The target was the molybdopterin synthase sulfur carrier subunit from Robiginitomaculum sp., and the binder was a nanobody. The site consisted largely of loops, including the target's C-terminal tail, flanked by strands and helices.

Target sequence: MQDITIQLFGAFRPLGATMALQVPKGASVHDVRAAFADNLPKDLHDLLEVSRFADERAVLAENAIVVENSKLAVLPPVSGG

Starting nanobody: QVQLVESGGGLVQAGGSLRLSCTASGRTSGIELMAWFRQAPGKERDRVSAIYVEIGLTWYHDSVKGRFTISRDNAKNTVYLQMNSLKPEDTAVYYCAADVWDYDAFRYVQDYWGQGTQVTVSS

Residues are numbered sequentially along each chain, not by an antibody scheme. The site combined nonpolar side chains (F9, A11, P14, L47, L75, P76, V78) with polar groups on Q7, R13 and the G10 backbone. All structures and outcomes were computed, not measured. Each mutation was made in the current lead, initially the starting nanobody.

With Y to F at position 52, the variant was predicted to bind about as well as the current lead, which was retained. This CDR2 tyrosine lay against target F9 and L75. Phenylalanine kept those contacts and also reached V78, suggesting that the hydroxyl contributed little on this nonpolar patch.

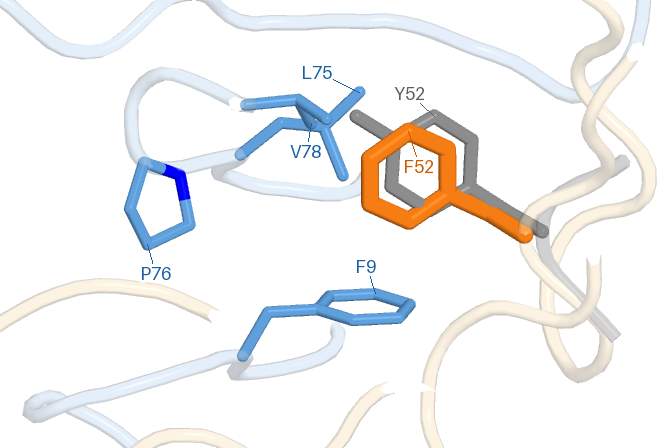
Y to F at position 52 near target F9, L75 and V78, with the old side chain gray, the new one orange and target residues blue. Here and below, any dashes link polar atoms that lie close in one sampled model; the text counts only contacts that most of the models share.

Introducing Y to L at position 52 brought a decline in predicted binding. The complex could no longer be modelled reliably. Leucine is hydrophobic but shorter and not flat, so it may have fitted target F9 and L75 less well than a ring.

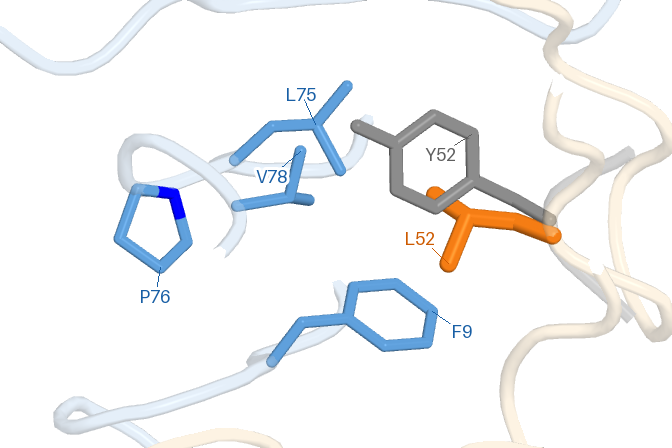
Y to L at position 52 near target F9, L75 and V78.

Modelled binding with Y to stand in for tryptophan, the mutation W to Y at position 101, worsened. This CDR3 tryptophan spanned target G10, A11, L47 and P76. The variant's placement was uncertain, but a smaller ring probably could not cover the same surface.

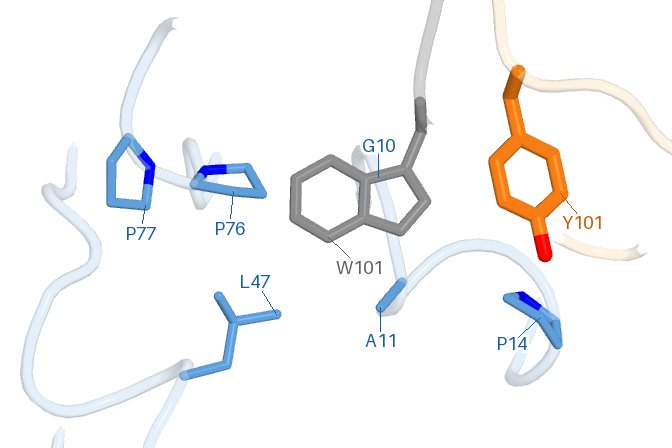
W to Y at position 101, overlaid on the earlier pose, near target G10, A11, L47 and P76.

The variant with Q to E at position 110 was set against the current lead, and its computed binding was inferior. This CDR3 glutamine had no persistent target contact and the variant gave no dependable complex, so contacts did not explain the cost of the added charge.

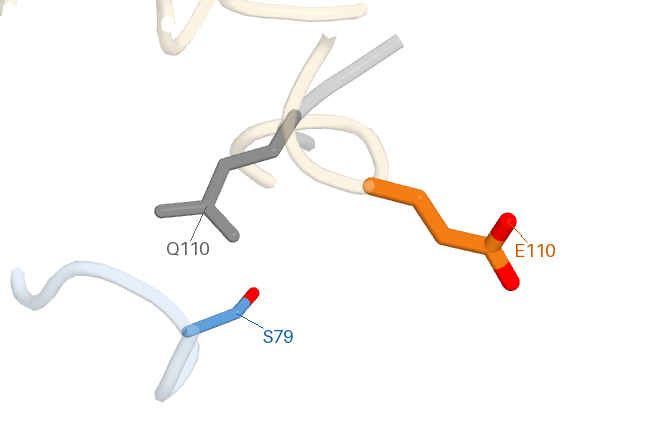
Q to E at position 110 near target S79.

For F to Y at position 106, the predicted strength of binding persisted, and the lead was unchanged. Either ring in this CDR3 position rested on target A11 and L47, so the hydroxyl appeared to be accommodated without benefit.

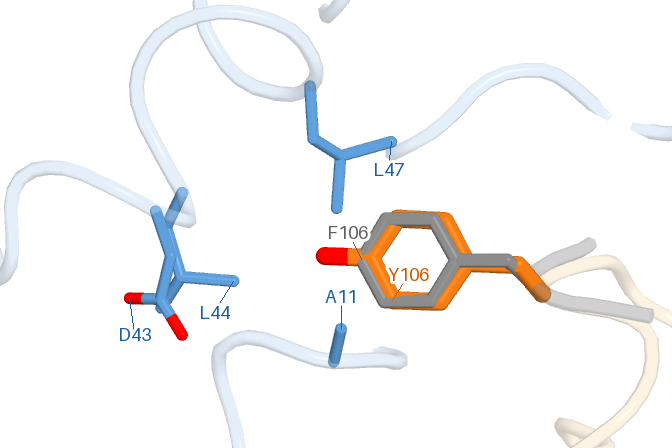
F to Y at position 106 near target A11 and L47.

Versus the current lead, the variant with R to S at position 107 was predicted to be the weaker binder. The CDR3 arginine only grazed target S79, and the variant's binding mode was unresolved. So slight a contact hardly explained the decline; arginine may have supported the loop itself.

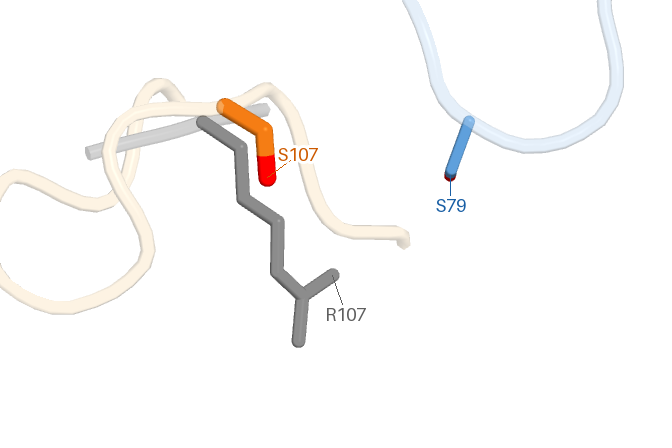
R to S at position 107 near target S79.

Introducing E to A at position 32 lowered predicted binding. This CDR1 glutamate lay against target F9, hydrogen-bonded to the G10 backbone and formed a salt bridge with R13. Alanine's methyl group can make neither polar interaction, which plausibly explains why no convincing complex emerged.

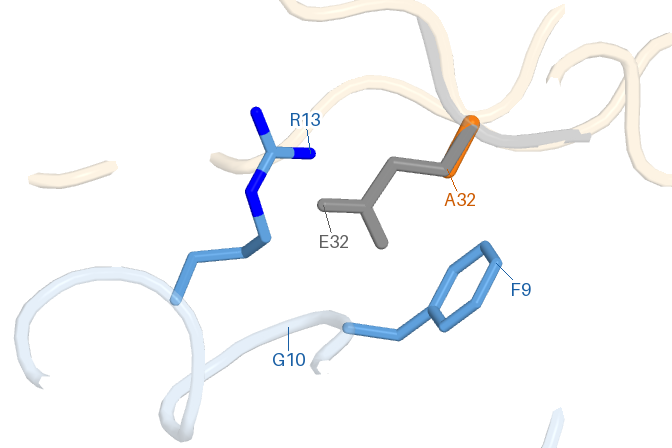
E to A at position 32, overlaid on the earlier pose, near target F9, G10 and R13.

Computed binding with Y to T at position 103 worsened. The CDR3 tyrosine hydrogen-bonded to the target's G10 backbone and covered A11 and P14. The variant could not be positioned with confidence; threonine retains a hydroxyl but probably lacked the reach and surface of the ring.

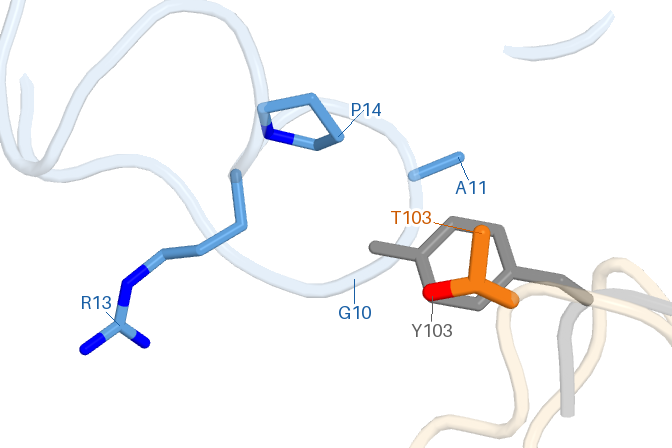
Y to T at position 103 near target G10, A11 and P14.

Set against the current lead, the variant with G to S at position 30 showed superior predicted binding and became the new lead. Neither residue made a lasting target contact. Serine restricts the backbone more than glycine and may have steadied CDR1, which carries E32.

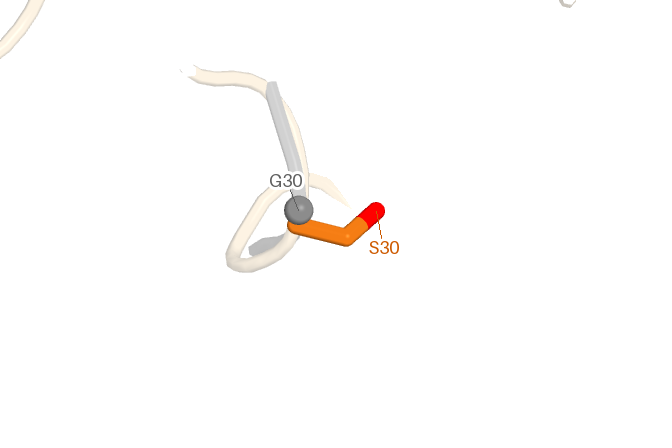
G to S at position 30, with no target residue close enough to be drawn.

For D to G at position 111, the predicted strength of binding shrank sharply. The aspartate had no regular target contact, and the variant yielded no reliable structure of the complex. A flexible glycine near the end of CDR3 might have loosened the loop.

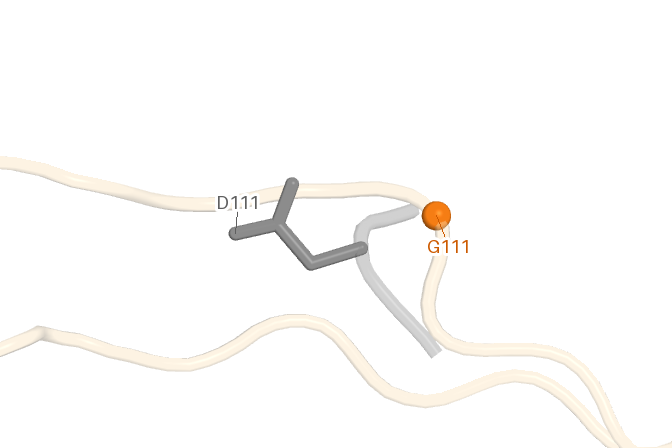
D to G at position 111, overlaid on the earlier pose, with no target residue close enough to be drawn.

Versus the current lead, the variant with Y to G at position 108 was predicted to be much the weaker binder. The CDR3 tyrosine lay across target P76 and V78. Glycine removed the whole side chain and added flexibility, either of which could account for the variant's uncertain placement.

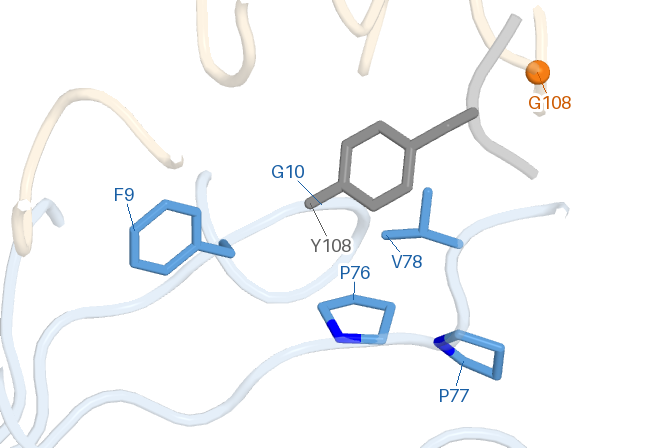
Y to G at position 108, overlaid on the earlier pose, near target P76 and V78.

Introducing Y to I at position 52 produced a steep decline in computed binding, with no trustworthy binding mode. Like leucine, isoleucine offered no ring to target F9 and L75. Since phenylalanine was tolerated, aromatic shape seemed to matter beyond hydrophobicity alone.

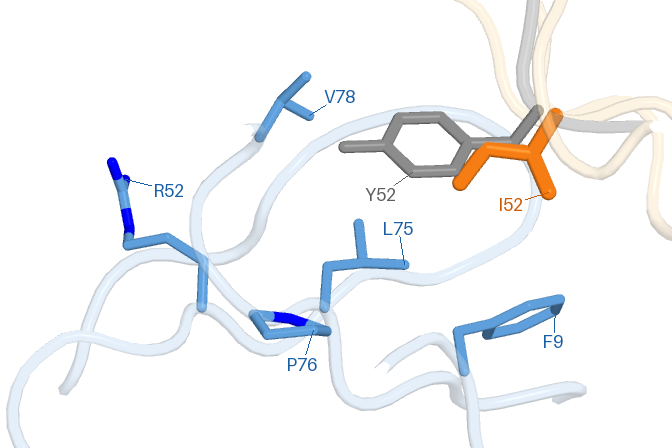
Y to I at position 52 near target F9, L75 and V78.

Predicted binding with V to P at position 53 improved, and the mutation joined S30 in the current lead. Neither residue engaged the target consistently, and binder I55 lost its contacts with target D55 and E56. Contacts thus did not explain the gain, though proline may have stiffened CDR2 between Y52 and E54.

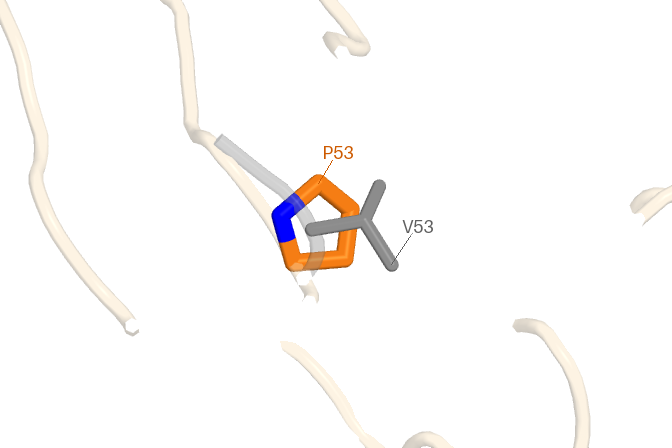
V to P at position 53, with no target residue close enough to be drawn.

The variant with V to R at position 109 was compared with the current lead, and its modelled binding was far inferior. The valine made no sustained target contact, and the variant's orientation was indeterminate. A long, charged side chain may have disturbed the folding of CDR3.

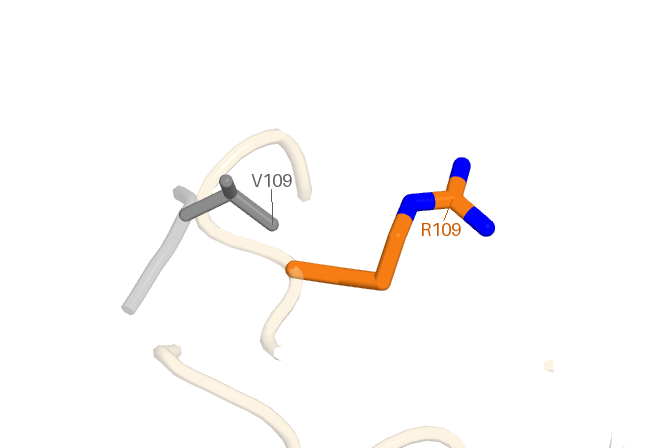
V to R at position 109, overlaid on the earlier pose, with no target residue close enough to be drawn.

For E to R at position 32, the expected strength of binding fell greatly, and no credible complex was obtained. In this lead the glutamate touched target F9 and hydrogen-bonded to the G10 backbone, although the R13 salt bridge was not evident. Arginine, like alanine, lacks the carboxylate, and its positive charge probably also sat poorly near R13.

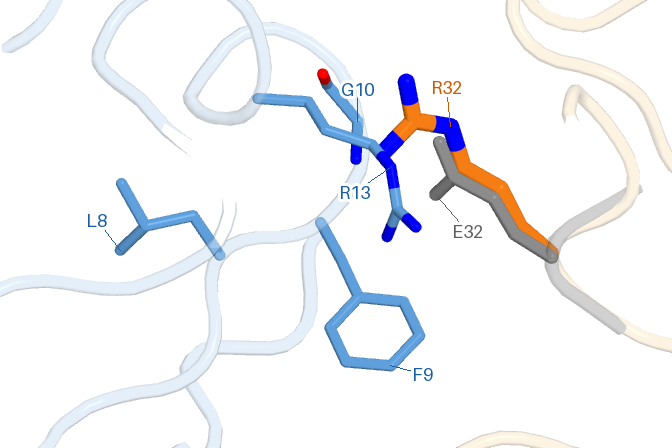
E to R at position 32, overlaid on the earlier pose, near target F9, G10 and R13.

Versus the current lead, the variant with D to I at position 99 was predicted to be much the stronger binder, and it took over as lead. Neither side chain held a steady target contact, and binder Y103 lost touch with target A11, so contacts left the gain unexplained. A hydrophobic residue may have consolidated the base of CDR3 better than a charged one.

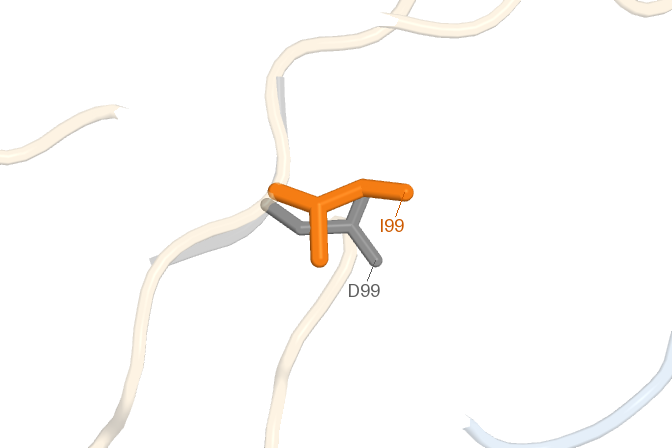
D to I at position 99, with no target residue close enough to be drawn.

Introducing F to Y at position 106 into this lead brought no appreciable shift in predicted binding, and phenylalanine stayed. As before, both rings met target A11 and L47, suggesting that the ring mattered more than its hydroxyl.

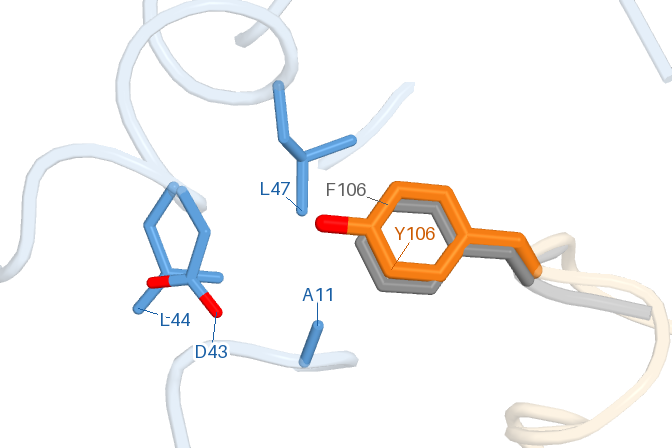
F to Y at position 106 in the later lead, near target A11 and L47.

The best design overall carried G to S at position 30, V to P at position 53 and D to I at position 99. It was predicted to bind far better than the starting nanobody, with a confidently modelled interface.

Final nanobody: QVQLVESGGGLVQAGGSLRLSCTASGRTSSIELMAWFRQAPGKERDRVSAIYPEIGLTWYHDSVKGRFTISRDNAKNTVYLQMNSLKPEDTAVYYCAAIVWDYDAFRYVQDYWGQGTQVTVSS

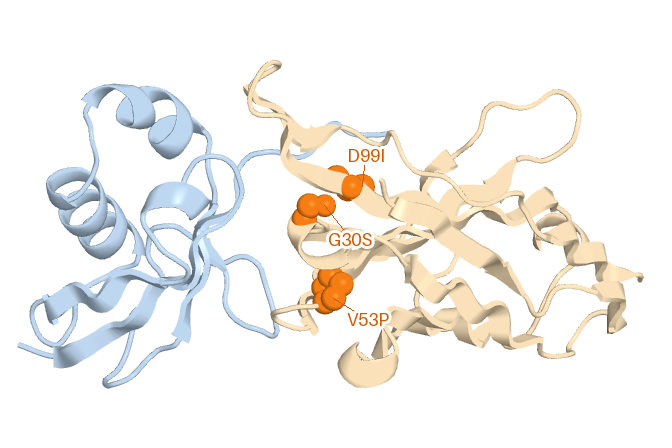
The final complex, with the target pale blue, the binder pale orange and side chains that differ from the start as orange spheres.

The predictions favored aromatic rings over the target's nonpolar surface: binder Y or F at 52 against F9 and L75, W101 across G10, A11, L47 and P76, Y103 on P14 and the G10 backbone, F or Y at 106 on A11 and L47, and Y108 along P76, P77 and V78. They also favored binder E32, which in the final model bonded to the G10 backbone and paired with target R13. Other binder contacts went untested: E54 with target Q7 and R13, L33 with V78, I55 with F9, L57 with A58, and framework R47 with the S79 backbone.

Every predicted gain arose at a position without steady target contact, where S30, P53 and I99 may have supported the binding loops. Such positions were not freely changeable, since S107, R109, E110 and G111 were all disfavored. At the interface, the predictions argued against aliphatic replacements at 52, smaller side chains at 101, 103 and 108, and removing or reversing the negative charge at 32.